# A helical minibinder against a bacterial NAD(P)-binding domain

The surface this binder covers, on a bacterial NAD(P)-binding domain-containing protein, centres on a helical stretch rich in aromatic and aliphatic side chains. Around it lie short strands and loops bearing several lysines. The 93-residue minibinder meets this surface mainly with its first two helices.

Target sequence: MNIAIFGATGFSGKDILHEVLAQNHKVTILVRNISAITIQHPNLTILQGNVLNATDVAKALTNQDVVINSLGVGGKGDGKPTTFISDATKIIVEEMEKQKVPRLIAMSNIGAGNSVAFQPKLFTKFILPYFMKWLQVIIDDKNRMEPIIMQSSLQWIILRFPNITDKPAKKTISTSLDGECLKMSITNKDVASFMVKQITDDTFLRQAPSVSN

Starting binder: SEEKKKRAQEKMKQIASSMGEMLQRLSKLPDEKLTEEDHKFMRRQKDRAFEILEMMKGIDEDDEDIEEKVKEPYEEYNEWKEEVEEFIEEKRQ

The two are predicted to dock like this:
């Protein structure tokens, strides 16, 4: 299949790119700095550009079947308000609709939407709100991003991950549509494997599960 | 007892609040002063903070031994805090 990936240079994006190429998909990525990509592969097309530029996004979306949106701030968030992820997502969704690119798989975070609604009261009342303040600007941007996707005509899937670690793959995951049984971490390899599975899997079509291990 | 439960809740709130504030301080460090090794260190400390959160999430508020159960995440938090404070102080210079 023809896959476009945004955020391929990020912590999760690198593993997603590797996994998609390993499955013999044709992949297009849009990066600000080509030198950040060291992989050479006959199925990989690298476009230099800015995801906040609609013309650059339109070029990346030419003849694509699926878009993977793994945009984030890469753990370098400075705590300042940002609309980067939601602004980029708006452009991506609009160009996907114009070009009739049908499927969007988007990375989100626990804390967005109703992802923590069913956690124990001790945790949600006395622990999580005080801890999550440092991530609030990212969660706020994800909360702007998710409605943009959900209100679109696309075959969208939103995956809400907790903290993504660089530990060895566990290969087993838990999914929850209501936040039940969430762990606070997931391995980067399992994120990549699960996101790439959504290219053809309709189980979570137009849903936003929380995914952890 | 209700007093034990209340003390344990306040301690866990303190741990969570402190970890969040310190992670925010890490995120505000100027990128130009940070090496690749520094970024790996910061990621490890973020991962440890979430592990401490997971420990606290597993504590039953009605557990008769709730204060004893909080000791382990509290000890992990203190070790974490010392390492993070030392790193931040080093990067202030």
């Amino acid at each position: 299949m023809n896959i476009a990936i945004f955020g391929a240079t990020g912590f999760s994006g690198k593993d997603i790119l590797h996994e998609v190429l390993a499955q013999n998909h044709k992949v297009t990525i849009l990066v600000r700095n080509i030198s950040a990509i060291t992989i050479q592969h006959p199925n990989l097309t690298i476009l230099q550009g800015n995801v906040l530029n609609a013309t650059d996004v339109a070029k990346a979306l030419t003849n694509q079947d699926v878009v993977i949106n793994s945009l984030g701030v890469g753990g370098k968030g400075d705590g300042k308000p940002t609309t980067f992820i939601s602004d980029a997502t708006k452009i991506i969704v609009e160009e996907m609709e114009k070009q009739k690119v049908p499927r969007l798989i988007a990375m989100s975070n626990i804390g967005a939407g109703n992802s923590v609604a069913f956690q124990p009261k001790l945790f949600t009342k006395f622990i999580l709100p005080y801890f999550m303040k440092w991530l609030q600007v990212i969660i706020d941007d994800k909360n702007r991003m998710e409605p943009i996707i959900m209100q679109s005509s696309l075959q969208w899937i939103i995956l809400r991950f907790p903290n993504i670690t660089d530990k060895p793959a566990k290969k087993t995951i838990s999914t929850s549509l209501d936040g039940e049984c969430l762990k606070m971490s997931i391995t980067n390899k399992d994120v990549a494997s699960f996101m790439v599975k959504q290219i053809t899997d309709d189980t979570f079509l137009r849903q936003a599960p929380s995914v952890s291990n | 007892s209700e007093e034990k439960k209340k003390r344990a809740q306040e301690k866990m709130k303190q741990i969570a609040s402190s970890m969040g504030e310190m992670l925010q301080r890490l995120s505000k460090l100027p990128d130009e002063k940070l090496t690749e090794e520094d970024h790996k260190f910061m990621r490890r400390q973020k991962d440890r903070a979430f592990e401490i959160l997971e420990m606290m999430k597993g504590i039953d508020e009605d557990d008769e031994d709730i204060e004893e159960k909080v000791k382990e995440p509290y000890e992990e938090y203190n070790e974490w805090k010392e390492e993070v404070e030392e790193f931040i102080e080093e990067k202030r210079q």

All structures and effects on binding described here are computed estimates, not measurements. Each design makes two substitutions in the current lead, the best binder so far, and is compared with it.

## 1. R43F and E61K

In the starting binder, R43 on helix 2 rests against target F11, and loop residue E61 against target L122. Substituting both is predicted to diminish binding. F43 adds contacts with target T165 and D166, and K61 still meets L122, so the contacts do not readily explain the loss.

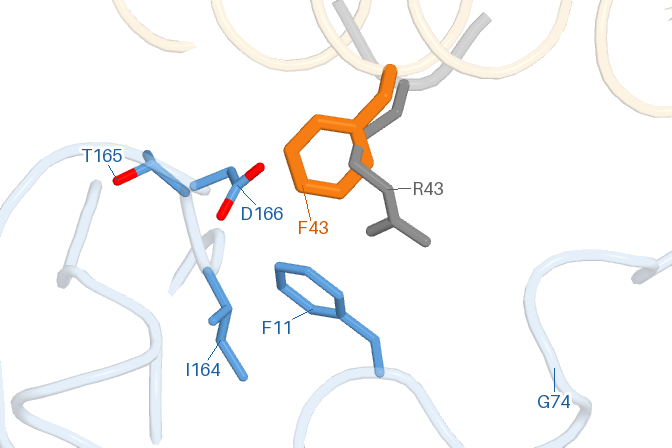
R43F near target F11, T165 and D166, with the old side chain gray, the new one orange and target residues blue. Here and below, any dashes link polar atoms that lie close in one sampled model; the text counts only contacts that most of the models share.

## 2. K13L and E54F

K13 on helix 1 hydrogen-bonds to target Y130. E54 on helix 2 lies against target K183 and M184, hydrogen-bonding to the latter's backbone. Computed binding goes down sharply. L13 and F54 still touch Y130 and M184, respectively, but neither side chain can form those hydrogen bonds, a likely cost.

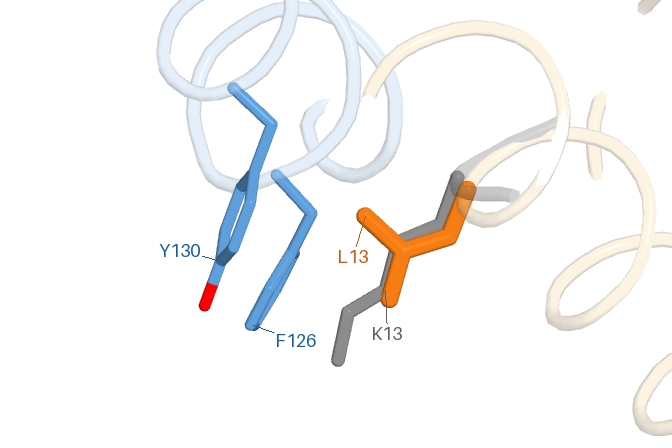
K13L beside target F126 and Y130.

## 3. M12Q and F50V

M12 on helix 1 touches target L122 and I127, while F50 on helix 2 spans target F131, W134, N163 and M184. The result is a large predicted loss, with no reliable placement of the binder. Making one hydrophobic contact polar and shrinking another plausibly undermines the interface core.

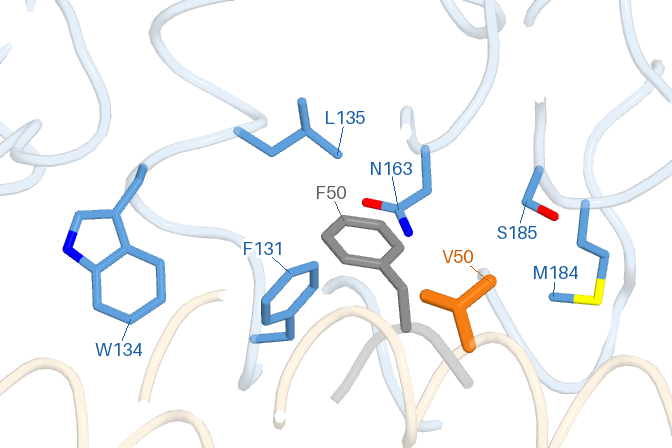
F50V amid target F131, W134, N163 and M184.

## 4. A16L and A49S

Both alanines, one on each helix, touch target F131, and A16 also meets target I127. This pair is predicted to diminish binding greatly. L16 retains only I127, and S49 makes no persistent contact. The space around F131 may be too tight for leucine or too nonpolar for serine.

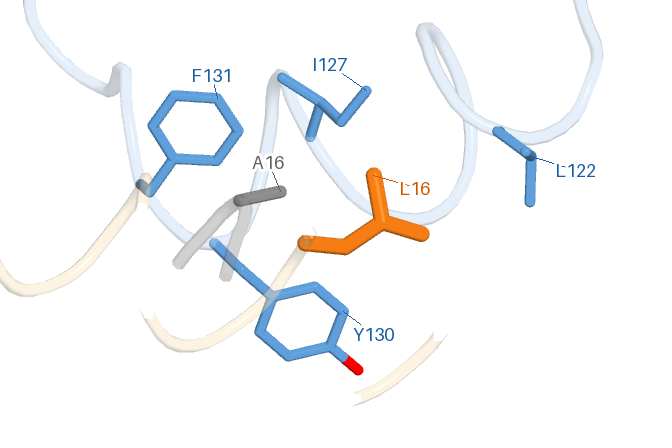
A16L near target I127, Y130 and F131.

## 5. Q24E and D31E

Q24 on helix 1 lies against target W134, and loop residue D31 forms a salt bridge with target K76. Computed binding is essentially unchanged, and the starting binder remains the lead. E24 only grazes W134 and E31 loses the bridge, suggesting that these peripheral contacts contribute little here.

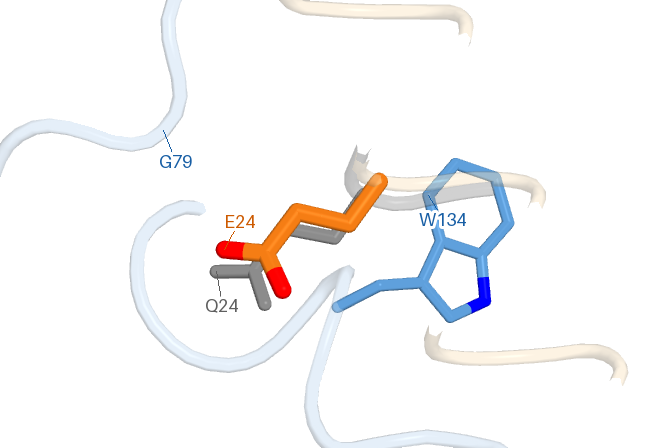
Q24E near target G79 and W134.

## 6. F50Y and L53M

F50 contacts target F131, W134, N163 and M184, whereas L53, a turn along helix 2, reaches only F131. A predicted gain makes this design the current lead. Y50 keeps those contacts except W134, and M53 extends to target F123, I127 and L128 as well as F131. Flexible methionine probably fills this hydrophobic patch better, though tyrosine may share the credit.

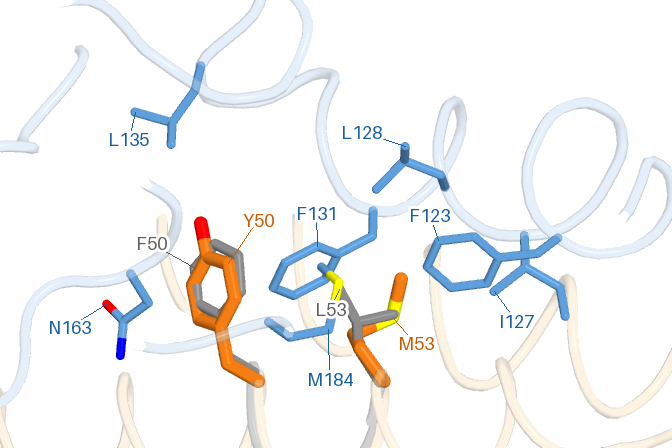
F50Y and L53M among target F123, I127, L128, F131, N163 and M184.

## 7. L23I and E54K

L23 on helix 1 bridges target F131 and W134, while E54 engages target K183 and M184. Computed binding goes down steeply. The binder shifts, I23 loses W134, and K54 has no lasting partner. Lysine may be repelled by K183, and isoleucine's branching may fit the aromatic pair poorly.

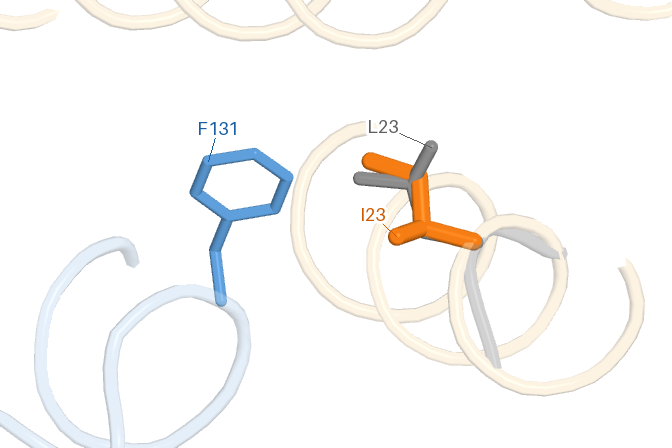
L23I beside target F131, with the old binder superimposed on the new pose.

## 8. K13M and L23H

In the current lead, K13 rests on target Y130, and L23 on target F131 and W134. A large predicted loss follows. M13 contacts target F126 instead, and H23 keeps only W134. As with isoleucine, position 23 no longer spans both rings, which may be what makes leucine suitable.

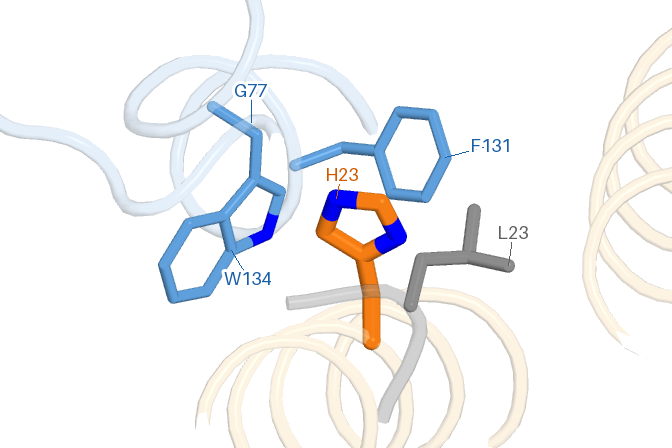
L23H near target F131 and W134.

## 9. D47V and Y50L

D47 on helix 2 hydrogen-bonds to target N163 and touches T165, while Y50 contacts target F131, N163 and M184. The substitutions are predicted to diminish binding severely. The binder moves, V47 loses steady contact, and L50 keeps only F131. Removing a polar group and a broad ring together probably unseats helix 2 from the target's strands.

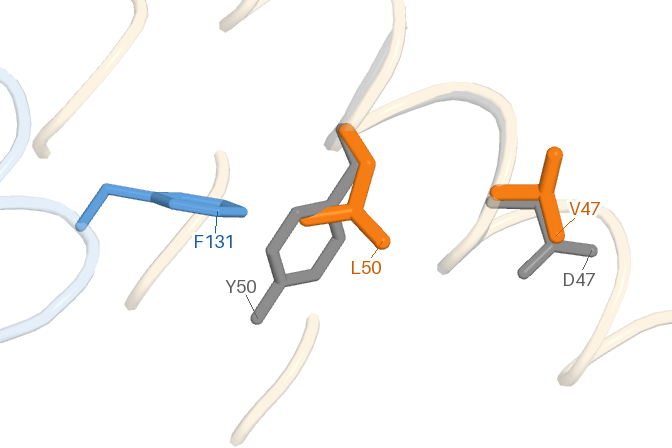
Y50L and D47V with target F131, the old binder overlaid on the new pose.

## 10. S27I and E51D

S27 on helix 1 hydrogen-bonds to the backbone of target G77, and E51 on helix 2 pairs with target K167. Computed binding goes up, and both substitutions carry forward. I27 lies against target D78 and W134, while D51 preserves the salt bridge. Elsewhere, binder Y50 gains a hydrogen bond to W134 and binder E54 a salt bridge with target K183. Better nonpolar coverage of the tryptophan is a plausible contributor.

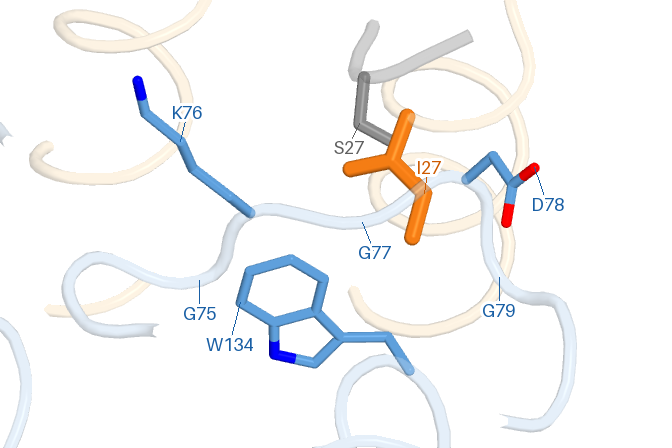
S27I between target W134 and the G75–G79 loop.

## 11. G20S and M53D

G20 on helix 1 only brushes target F131 and W134, whereas M53 nestles among target F123, L128, F131 and M184. The predicted loss is large, and no dependable pose emerges. Burying aspartate's charge among hydrophobic groups is probably costly, and serine may also crowd the rings.

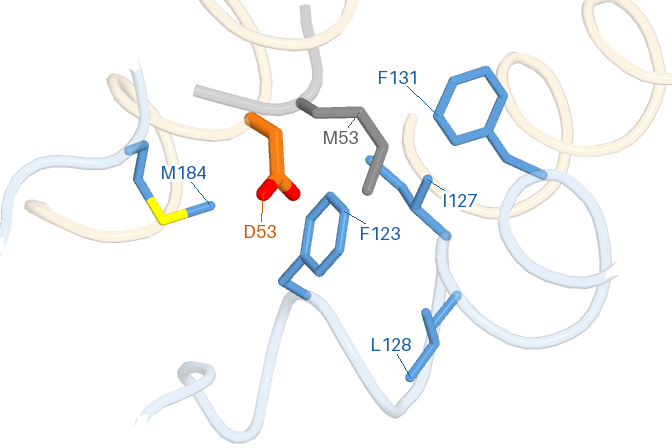
M53D facing target F123, L128, F131 and M184.

## 12. D47N and Y50F

D47 hydrogen-bonds to target N163, and Y50 to target W134. Computed binding goes far down. N47 keeps its hydrogen bond, and F50 keeps its packing and adds target M132, but lacks the hydroxyl that bonded to W134. Either that bond or the charge at position 47 could account for the drop.

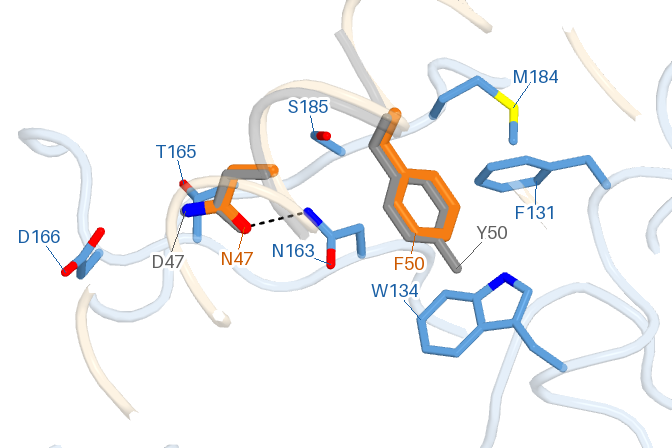
Y50F and D47N near target F131, W134, N163 and T165.

## 13. E21D and H39Y

Neither E21 on helix 1 nor H39 on helix 2 touches the target consistently. Replacing them is predicted to boost binding, giving a new lead. D21 forms a salt bridge with target K133, and Y39 lies against target K76. K76 also gains hydrogen bonds to the binder backbone at I27 and L29 and a salt bridge with binder D31. Engaging these lysines probably outweighs the loss of binder D51's bridge to target K167.

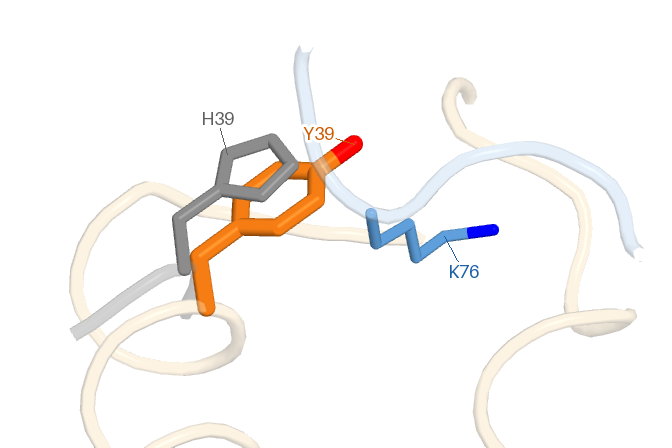
H39Y beside target K76.

## 14. K46R and D47E

K46 and D47 on helix 2 both hydrogen-bond to target N163, and K46 also touches target W134. Lengthening them brings a predicted loss. R46 retains both partners, but E47 trades N163 for target T165 and the backbone of D166. Binder I27 and M42 also lose contacts with target K76, so the longer side chains may disturb the wider fit.

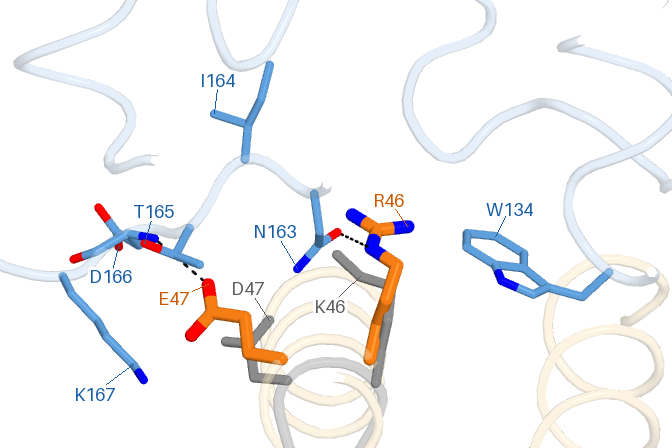
K46R and D47E near target W134, N163, T165 and D166.

## 15. S17G and M56Y

S17 on helix 1 touches target Y130 and hydrogen-bonds to K133, while M56 on helix 2 scarcely reaches target F123. Computed binding goes down. G17 loses the hydrogen bonds, and Y56 merely skims target F123 and I127. The ring apparently offers too little to offset the lost polar contacts, and glycine may also loosen the helix.

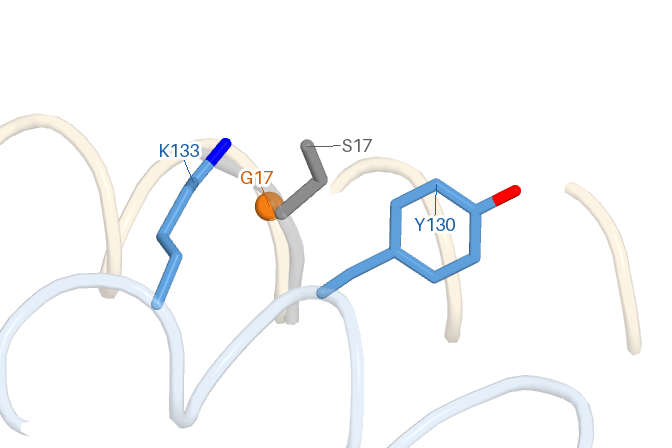
S17G near target Y130 and K133.

## 16. I27A and Y50F

I27 touches target G79 and W134, and Y50 hydrogen-bonds to that same tryptophan. These substitutions are predicted to diminish binding markedly. A27 keeps only a backbone hydrogen bond to target K76, while F50 packs as before without its hydrogen bond. Both loosen the hold on W134, a likely cause, although neither is tested alone.

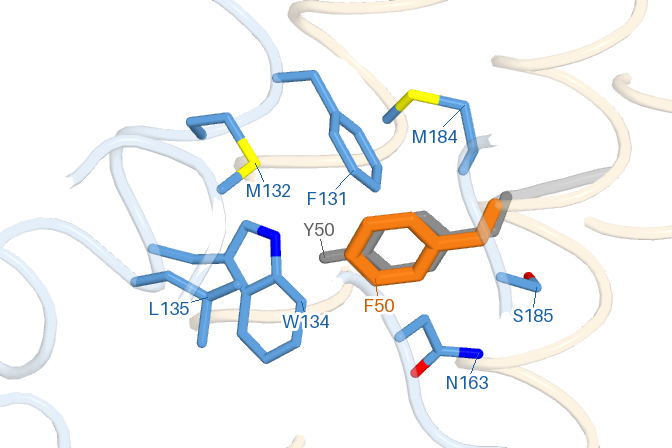
Y50F amid target F131, W134, N163 and M184.

## What the target wants from a binder

The best design is number 13, which carries E21D, S27I, H39Y, F50Y, E51D and L53M and is predicted to bind far better than the starting binder, with a confidently modelled interface.

Final binder: SEEKKKRAQEKMKQIASSMGDMLQRLIKLPDEKLTEEDYKFMRRQKDRAYDIMEMMKGIDEDDEDIEEKVKEPYEEYNEWKEEVEEFIEEKRQ

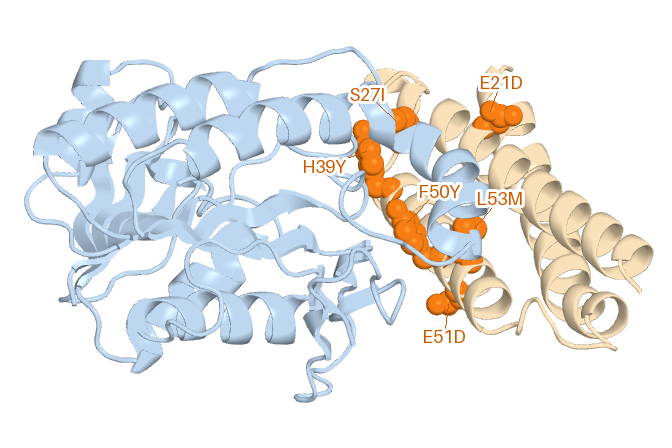
The final complex, with the target pale blue, the binder pale orange and side chains that differ from the start as orange spheres.

Because substitutions come in pairs, preferences at single positions are inferences. The predictions favor close hydrophobic packing around target F123, F131 and W134: flexible methionine at binder position 53, leucine at 23, isoleucine at 27 and small alanines at 16 and 49. Position 50 appears to need an aromatic ring, preferably tyrosine, whose hydroxyl can bond to W134.

Around this core, the predictions favor well-placed polar partners: binder D47 and K46 for target N163, binder E54 for target K183 and the M184 backbone, and binder S17 and D21 for target K133. Binder Y39 and the loop after helix 1 enclose target K76.

The changes to avoid, by these predictions, are charged or polar groups in place of hydrophobic core residues, aliphatic residues at 50, extra bulk at 16, loss of the acid at 54, and even conservative replacements of D47.